Client: The target is a class IV adenylate cyclase from a Candidatus Moranbacteria bacterium: MNKVEIEKKYLIKGKNTAKIIKKLTCLGASHVEDIKQTDVYFNTPKRSSLSSKECLRIRTINNKIFEITYKPPTAENHQSSNFFAKQEINLSVDSAKMAEVVLLSIGCKIITKVEKNRKCFRLDKFEIFLDNVKGAGMFLEVETIDYPKNTFTRLMEIETIVASLGINSADVESKPYRDLVMEEK

The starting binder is a nanobody, numbered sequentially: QVQLVESGGGLVQPGGSLRLSCAASGILFGAISVGWYRQAPGKQRELVARSLPLGVTFYADSVKGRFTISRDNDKSTVYLQMNSLKPEDTAVYYCNIVLPTPDPDDFTPSWGQGTQVTVSS

Predicted starting complex, target first:
């Protein structure tokens, strides 16, 4: 059985993320890196990605790394699955502009663009991201990778970490950044 | 005002055990995050173990399987049971608390004075 990504995202209300960073450091988190990330999202030629729950994007990281990502839709029976196994198909490319030309040429259309500055931290088995998302606000993501049978335990650990940072569990955000940025228009 | 007092350090041979205690006063102990850190000479202070509410614990990779953090809420005390000690564990051990606050701007860390642990052959 394959491991899955287990994650939660929270809206950060307020203005001073420096105190969240100090709390992360006090909890023992290590700062890993800062990245600037631009995602350009596309519809597929025959389907709206919003209605099909698939994802197609070109990602640019620090103006140096370029990827095409495809996340296929997950068929779900509510009785057989209470979570998704996250499948990502990633292709490294030499040029985001040429990748865009290819996708446009085969009939994909740009839906939106998400620009974010991300501070990356590690705490034990968890990755913690502090995101400044242009046009959508500040968010904290906590994620880990584990077997599906451990999902409840990992989610409870995530909620405990987040509460220790002073973030209200009611501020959980289930929408992807793509959707949040589109709503701000 | 929170006060933290560490104790239980000492000199021990490799393979031995020590139990560190951190007594806290002035707070509801079960609702706080308590951590053990250590600082060896010439090195930065590093997390050893942390206990969050609801029994959630974290350990540095270098101590997993050897150290156990635990609490006694009746005594407002957190413990670090250290087994299979190595010379690399030699350091001053500090406890600290981080209060859970809903406002990220309202941060007040507290540290103890430290207790020396020396592991020598």
């Amino acid at each position: 059985m394959n491991k899955v990504e287990i994650e939660k995202k929270y809206l950060i209300k307020g203005k001073n993320t420096a105190k969240i960073i100090k709390k992360l450091t006090c909890l023992g988190a290590s700062h890993v890196e800062d990245i600037k990330q631009t995602d350009v999202y596309f519809n597929t030629p025959k389907r709206s990605s919003l209605s099909s729950k698939e994802c197609l994007r070109i990602r640019t990281i620090n103006n140096k790394i370029f990827e095409i990502t495809y996340k296929p839709p997950t068929a779900e029976n509510h009785q057989s699955s209470n979570f998704f196994a996250k499948q990502e198909i990633n292709l490294s490319v030499d040029s985001a502009k040429m990748a865009e030309v290819v996708l446009l040429s085969i009939g994909c259309k740009i839906i939106t663009k998400v620009e974010k500055n991300r501070k990356c931290f590690r705490l034990d088995k968890f990755e913690i991201f502090l995101d400044n998302v242009k046009g959508a606000g500040m968010f904290l993501e906590v994620e880990t990778i584990d077997y599906p049978k451990n999902t409840f335990t990992r989610l409870m650990e995530i909620e405990t970490i987040v509460a220790s940072l002073g973030i209200n569990s009611a501020d959980v955000e289930s929408k992807p950044y793509r959707d949040l940025v589109m709503e701000e228009k | 005002q929170v006060q933290l007092v560490e104790s239980g350090g000492g000199l021990v041979q490799p393979g031995g055990s020590l139990r560190l205690s951190c007594a806290a006063s002035g707070i509801l102990f079960g609702a706080i995050s308590v951590g053990w850190y250590r600082q060896a000479p010439g090195k930065q202070r590093e997390l050893v173990a942390r206990s969050l509410p609801l029994g959630v614990t974290f350990y540095a990779d270098s101590v997993k399987g050897r150290f156990t953090i635990s609490r006694d809420n009746d005594k407002s005390t957190v413990y670090l049971q250290m087994n299979s000690l190595k010379p690399e564990d030699t350091a001053v051990y500090y406890c600290n608390i981080v209060l859970p606050t809903p406002d990220p701007d309202d941060f007040t860390p507290s540290w103890g004075q430290g207790t020396q642990v020396t592991v020598s052959s």

Consultant: All structures and binding changes here are computational predictions, not measurements.

Client: The first step is Arg50Phe + Phe58Lys + Pro100Asp. In CDR2, Arg50 hydrogen-bonds to the backbone of target Cys26 and Leu27, and Phe58 rests against target Leu123, Asp124, Phe126 and Ile161. CDR3's Pro100 grazes target Ala163 and Ser164. Is association disrupted?

Consultant: Yes, predicted association is disrupted, and no reliable pose emerges. Removing hydrogen bonds and putting charge into a greasy patch could both contribute.

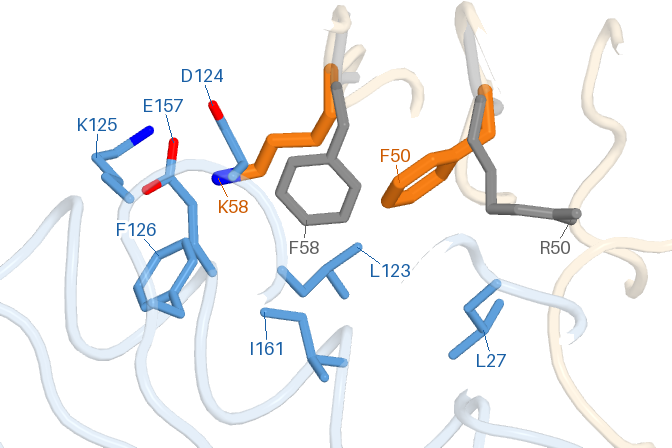
Arg50Phe and Phe58Lys overlaid on the parent pose near target Leu27 and Phe126, with old side chains gray, new ones orange and target residues blue. Dashes in these pictures mark polar contacts in a single prediction; the description keeps to bonds found in a majority of the models.

Client: CDR2's Val56 touches target Glu157 and Thr160. Might Val56Leu make a weaker binder?

Consultant: Yes, a weaker one is predicted, without a trustworthy pose. Leucine may fit this helix poorly in these surroundings.

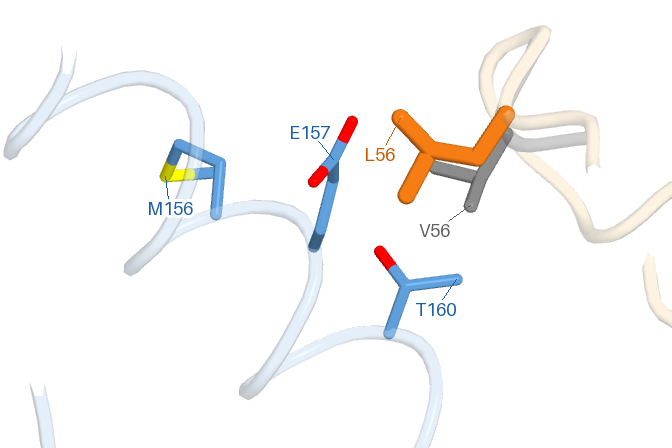
Val56Leu beside target Met156, Glu157 and Thr160.

Client: CDR3's Val98 contacts target Cys26. Is binding lower or higher after Val98Leu?

Consultant: Predicted binding is much higher, making this the parent sequence. Leu98 reaches both Cys26 and Leu27, probably filling hydrophobic space that valine leaves open. Binder Tyr59 also gains a backbone hydrogen bond to target Asp124, and binder Asp103 a salt bridge to target Lys19.

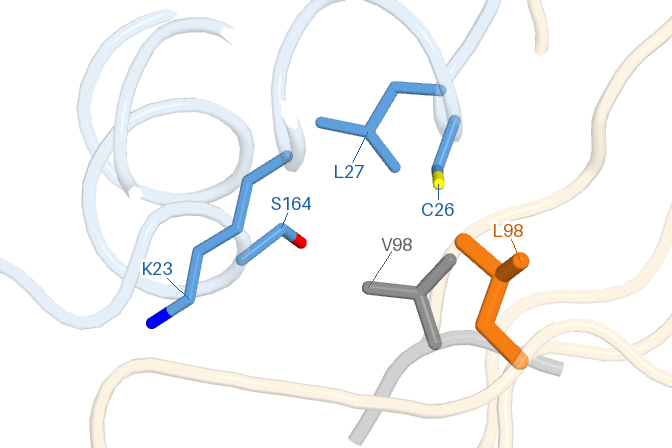
Val98Leu beside target Cys26 and Leu27.

Client: Next is Leu52Lys + Thr57Arg + Phe58Val + Phe107Glu. CDR2's Leu52 meets target Thr160, Ile161 and Ser164, Thr57 brushes target Asp124, and Phe58 covers the Phe126 patch. CDR3's Phe107 lies against target Lys23 and Cys26. True or false: binding weakens.

Consultant: True, predicted binding is far weaker, with no dependable pose. Three hydrophobic contacts shrink or become charged at once, a plausible cause.

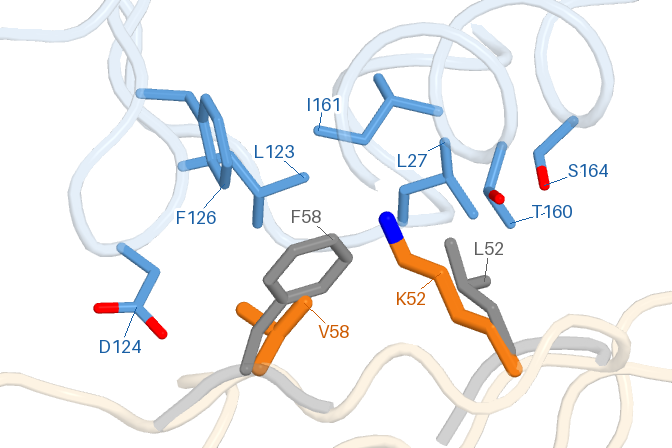
Leu52Lys and Phe58Val overlaid on the parent pose near target Phe126 and Ile161.

Client: Would Leu52Phe + Leu98Ala + Asp105Asn beat the parent sequence? Leu52 sits by target Ile161 and Leu98 by target Cys26 and Leu27, while CDR3's Asp105 forms a salt bridge with target Lys15.

Consultant: Probably not; it falls far short and finds no convincing pose. Alanine presumably gives up leucine's reach, and asparagine lacks the charge for a salt bridge.

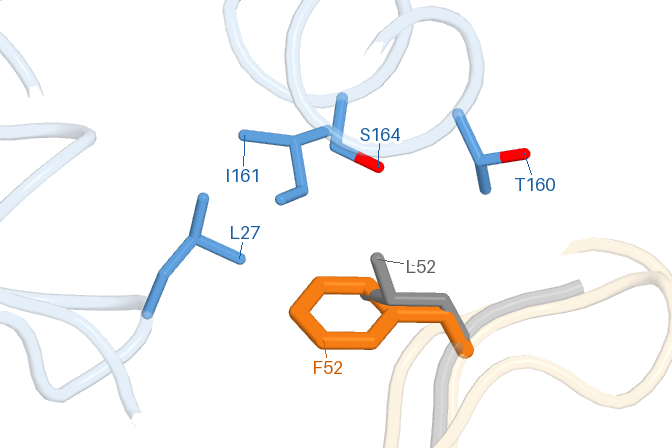
Leu52Phe overlaid on the parent pose near target Thr160, Ile161 and Ser164.

Client: Tag Phe58Met + Asp105Glu + Phe107Tyr as better, worse or tie. The old residues contact the target's Phe126 patch, Lys15, and Lys23 with Cys26, respectively.

Consultant: Much worse in the prediction, with the pose uncertain. Each mutation preserves broad chemistry, so shape may matter, though I can't single one out.

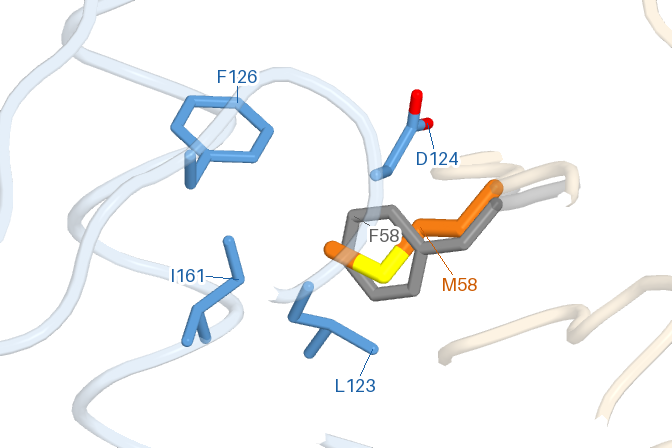
Phe58Met beside target Leu123, Phe126 and Ile161.

Client: Does Phe107Val alone, replacing the ring against target Lys23 and Cys26, disrupt association?

Consultant: Yes, severely in the prediction, and no clear pose remains. This parent sequence seems to need the ring's larger contact surface.

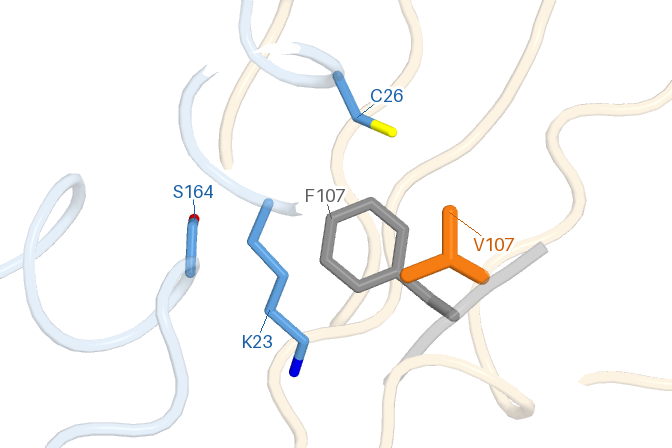
Phe107Val beside target Lys23 and Cys26.

Client: I wonder whether Leu52Ile + Asp103Ile + Asp106Gln makes a weaker binder. Leu52 touches target Thr160 and Ile161; in CDR3, Asp103 pairs with target Lys19 and Asp106 skims target Lys23.

Consultant: Yes, far weaker as modelled, with no credible pose. Losing two negative charges beside a lysine-rich helix may hurt, as may isoleucine's different branching.

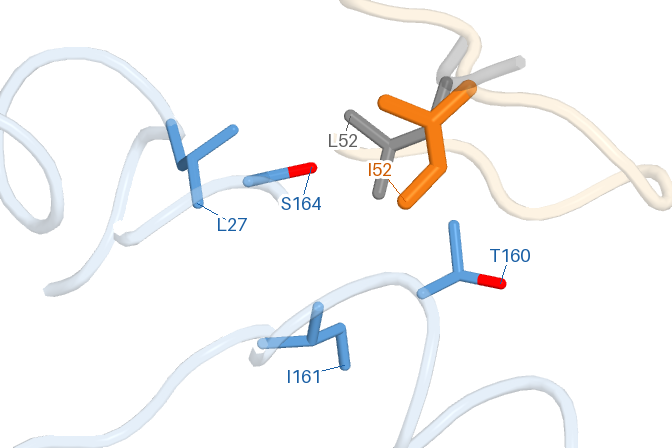
Leu52Ile near target Thr160, Ile161 and Ser164.

Client: Val56 still touches target Glu157 and Thr160. With Leu98 present, is binding lower or higher after Val56Leu?

Consultant: Lower, by prediction. Leu56 keeps the same partners, while binder Leu52 loses target Ser164. The extra bulk may nudge the loop without adding anything here.

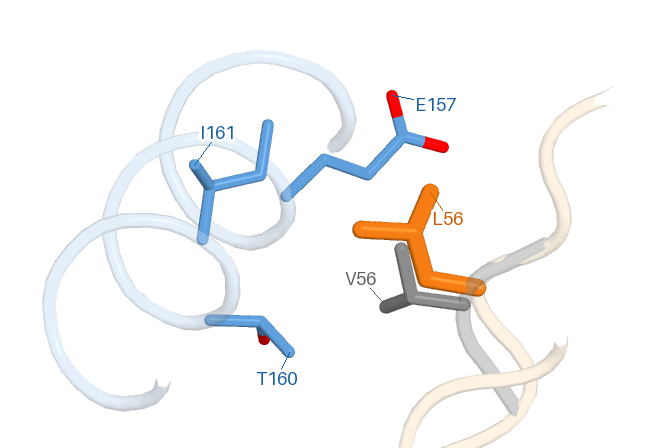
Val56Leu beside target Glu157, Thr160 and Ile161.

Client: Consider Leu54Lys + Phe58Leu + Pro109Glu. CDR2's Leu54 grazes target Thr160, Phe58 occupies the Phe126 patch, and CDR3's Pro109 just reaches target Cys26. True or false: binding weakens.

Consultant: False, predicted binding strengthens, and this becomes the parent sequence. Leu58 retains target Leu123, Asp124 and Phe126 but loses Ile161. Glu109 settles against Cys26, Lys54 stays peripheral, and binder Val56 gains target Met156. The patch apparently accepts a nonaromatic hydrophobe, but no single mutation can take credit.

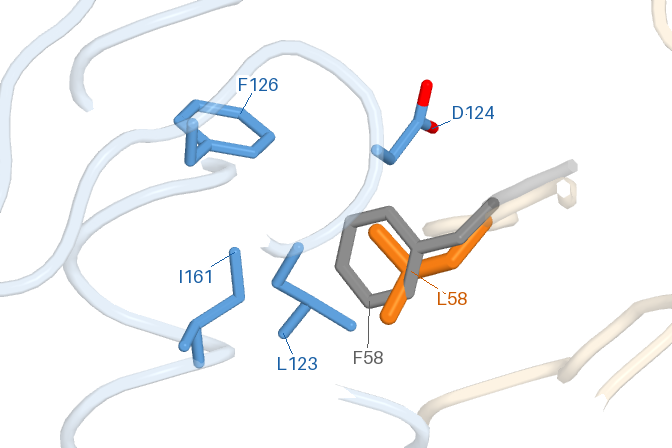
Phe58Leu beside target Leu123, Asp124, Phe126 and Ile161.

Client: Would Val56Ile + Asp103Gly + Asp105Pro + Phe107Pro beat that? Val56 contacts target Met156, Glu157 and Thr160, the aspartates pair with target Lys19 and Lys15, and Phe107 touches target Lys22, Lys23 and Cys26.

Consultant: Probably not; it falls well short, with no reliable pose. Both salt bridges lose their acids, and glycine and two prolines could reshape CDR3.

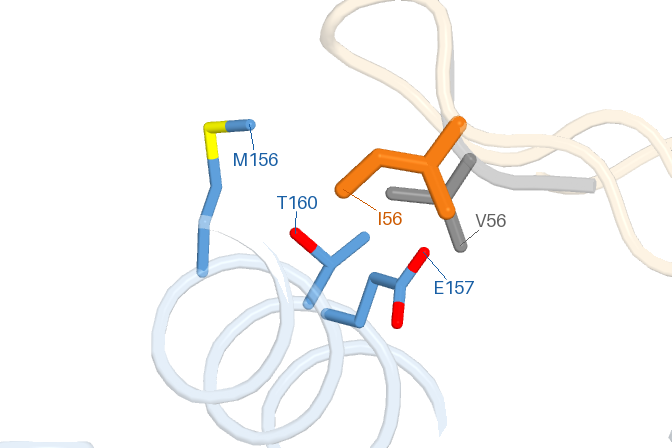
Val56Ile beside target Met156, Glu157 and Thr160.

Client: Leu58 lies against target Leu123, Asp124 and Phe126. Is Leu58Ala better, worse or a tie?

Consultant: Far worse, computationally. Ala58 touches target Gly28 instead, and binder Arg50 and Tyr59 lose their hydrogen bonds to target Leu27 and Asp124. Alanine seems too small to hold the patch, letting the binder shift.

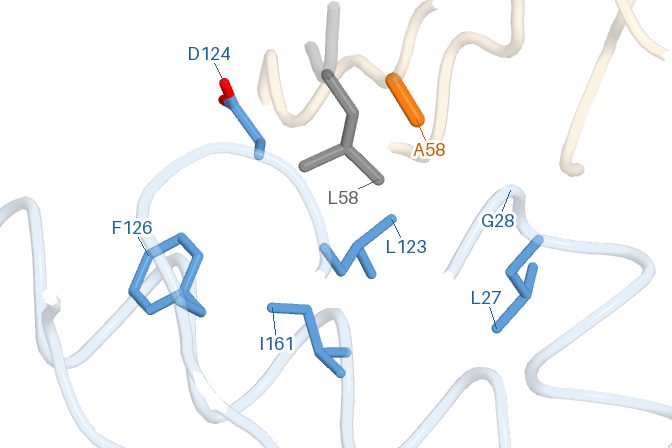
Leu58Ala near target Gly28, Leu123 and Phe126.

Client: Does Leu58Tyr + Tyr59Phe + Pro104Tyr disrupt association? Leu58 fills that patch, while CDR2's Tyr59 and CDR3's Pro104 make backbone hydrogen bonds with target Asp124 and Lys23.

Consultant: Yes, predicted association suffers greatly, and the pose is unresolved. Backbone bonds can survive substitution, so crowding or altered loop shape may be responsible.

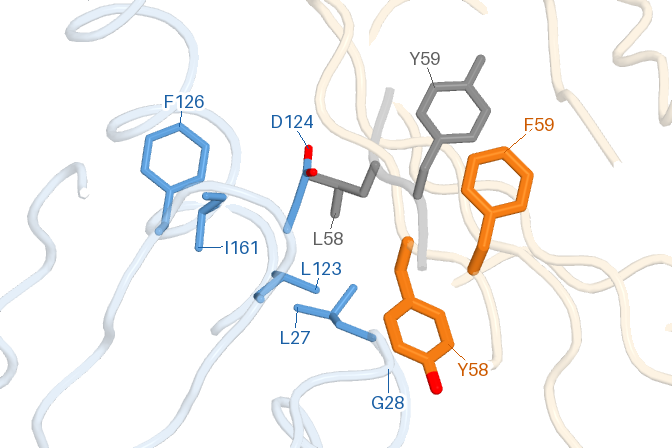
Leu58Tyr and Tyr59Phe near target Leu123, Asp124 and Phe126.

Client: Might Leu58Tyr alone, at the same Leu123 and Phe126 contact, make a weaker binder?

Consultant: Yes, a much weaker one is expected, again without a settled pose. Phenylalanine fits here in earlier designs, so tyrosine's hydroxyl may be awkward to bury.

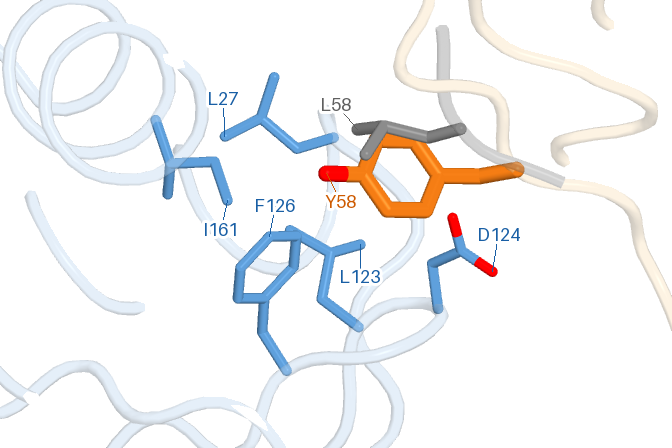
Leu58Tyr beside target Leu123, Phe126 and Ile161.

Client: Is binding lower or higher after Ala31Val + Ser33Gly + Val56Leu + Phe107Val? In CDR1, Ala31 has no lasting contact and Ser33 brushes target Leu27. Val56 meets target Met156, Glu157 and Thr160; Phe107 meets target Lys22, Lys23 and Cys26.

Consultant: Higher, as predicted, so this becomes the parent sequence. Leu56 trades Met156 for Ile161, and Val107 keeps Lys23 and Cys26. Val31 and Gly33 make no persistent contact, but binder Ile32 gains target Ser164 while Leu52 loosens. Val56Leu and Phe107Val each hurt alone in earlier backgrounds, so context seems to matter; the contacts don't fully explain the reversal.

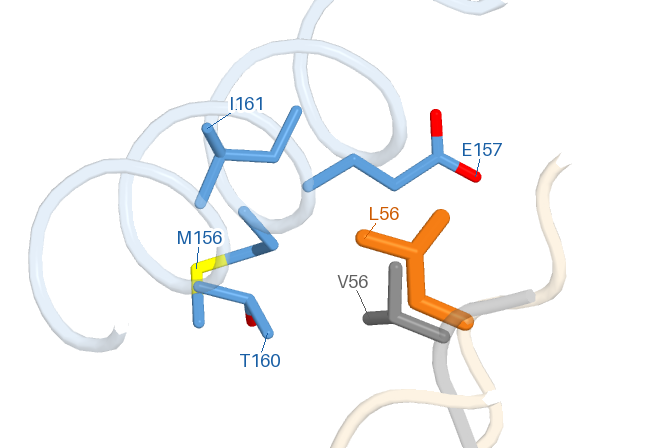
Val56Leu beside target Glu157, Thr160 and Ile161.

Client: Take Leu52Tyr + Thr57Asp + Tyr59Glu + Asp105Asn. Leu52 now only skims the target around Ile161, Thr57 grazes target Asp124, Tyr59 bonds to it through the backbone, and Asp105 pairs with target Lys15. True or false: binding weakens.

Consultant: True, modelled binding drops sharply, with no trustworthy pose. Two new acids near Asp124 could repel it, and the Lys15 charge pairing is removed.

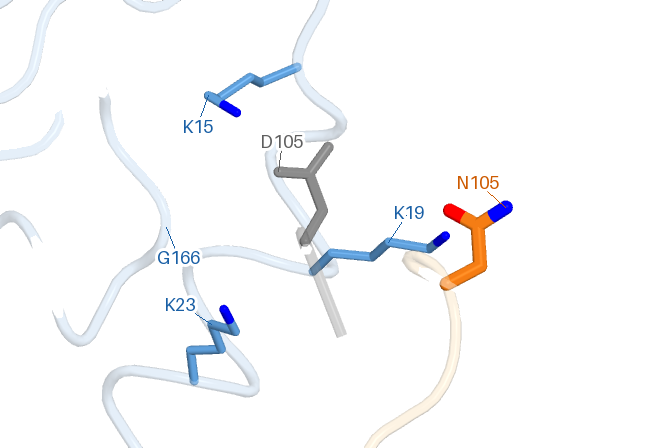
Asp105Asn overlaid on the parent pose near target Lys15 and Lys19.

Client: Leu58 still touches target Leu123, Asp124 and Phe126. Would Leu58Ala beat the current parent sequence?

Consultant: Probably not; it falls short. Ala58 again moves to target Gly28, and binder Tyr37 and Arg50 lose hydrogen bonds to the backbone of target Cys26 and Leu27, respectively. Leucine's bulk appears to keep the interface aligned.

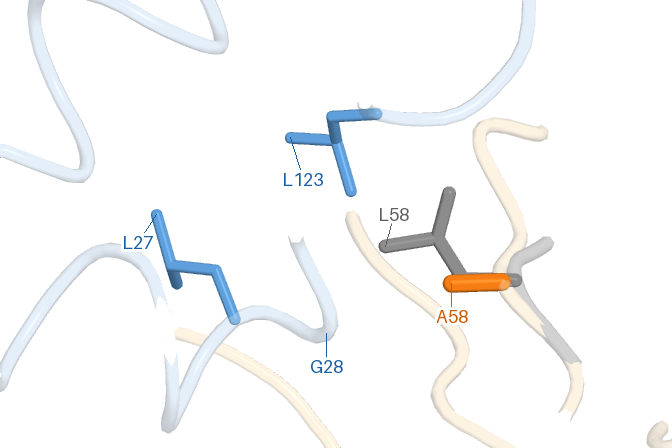
Leu58Ala, with the old binder overlaid on the new pose, near target Leu27, Gly28 and Leu123.

Client: Which design is best overall?

Consultant: The one carrying Ala31Val + Ser33Gly + Leu54Lys + Val56Leu + Phe58Leu + Val98Leu + Phe107Val + Pro109Glu. Its predicted binding is far better than the start's, with a moderately confident interface: QVQLVESGGGLVQPGGSLRLSCAASGILFGVIGVGWYRQAPGKQRELVARSLPKGLTLYADSVKGRFTISRDNDKSTVYLQMNSLKPEDTAVYYCNILLPTPDPDDVTESWGQGTQVTVSS

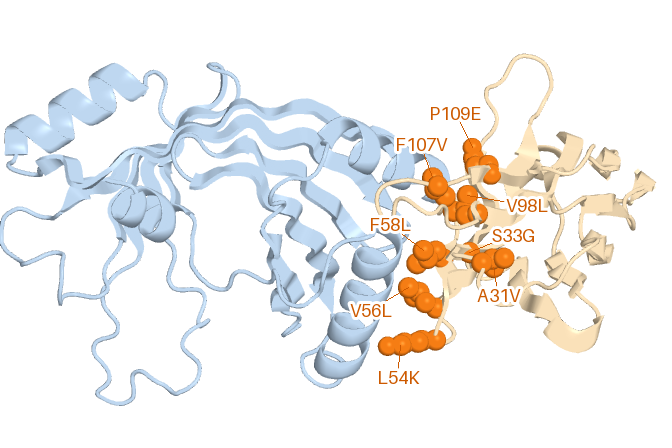
The final complex, with target pale blue, binder pale orange and mutated side chains as orange spheres.

Client: What does this target want from a binder?

Consultant: The predictions favor leucine at binder position 98, over target Cys26 and Leu27, and a substantial hydrophobe such as leucine at 58, against target Leu123 and Phe126. Positions 56 and 107 suit nonpolar side chains whose best size depends on context.

Around these, the favored design keeps framework Tyr37 and CDR2's Arg50 hydrogen-bonded to the target backbone at Cys26 and Leu27. Binder Asp103, Asp105 and Asp106 pair with target Lys19, Lys15 and Lys22, while framework Asp61 and Lys64 pair with target Arg122 and Asp124.

The predictions most clearly disfavor alanine or tyrosine at 58. Removing CDR3's acids, putting charge into hydrophobic contacts and placing acids near target Asp124 also look unfavorable, though that evidence comes only from combined mutations.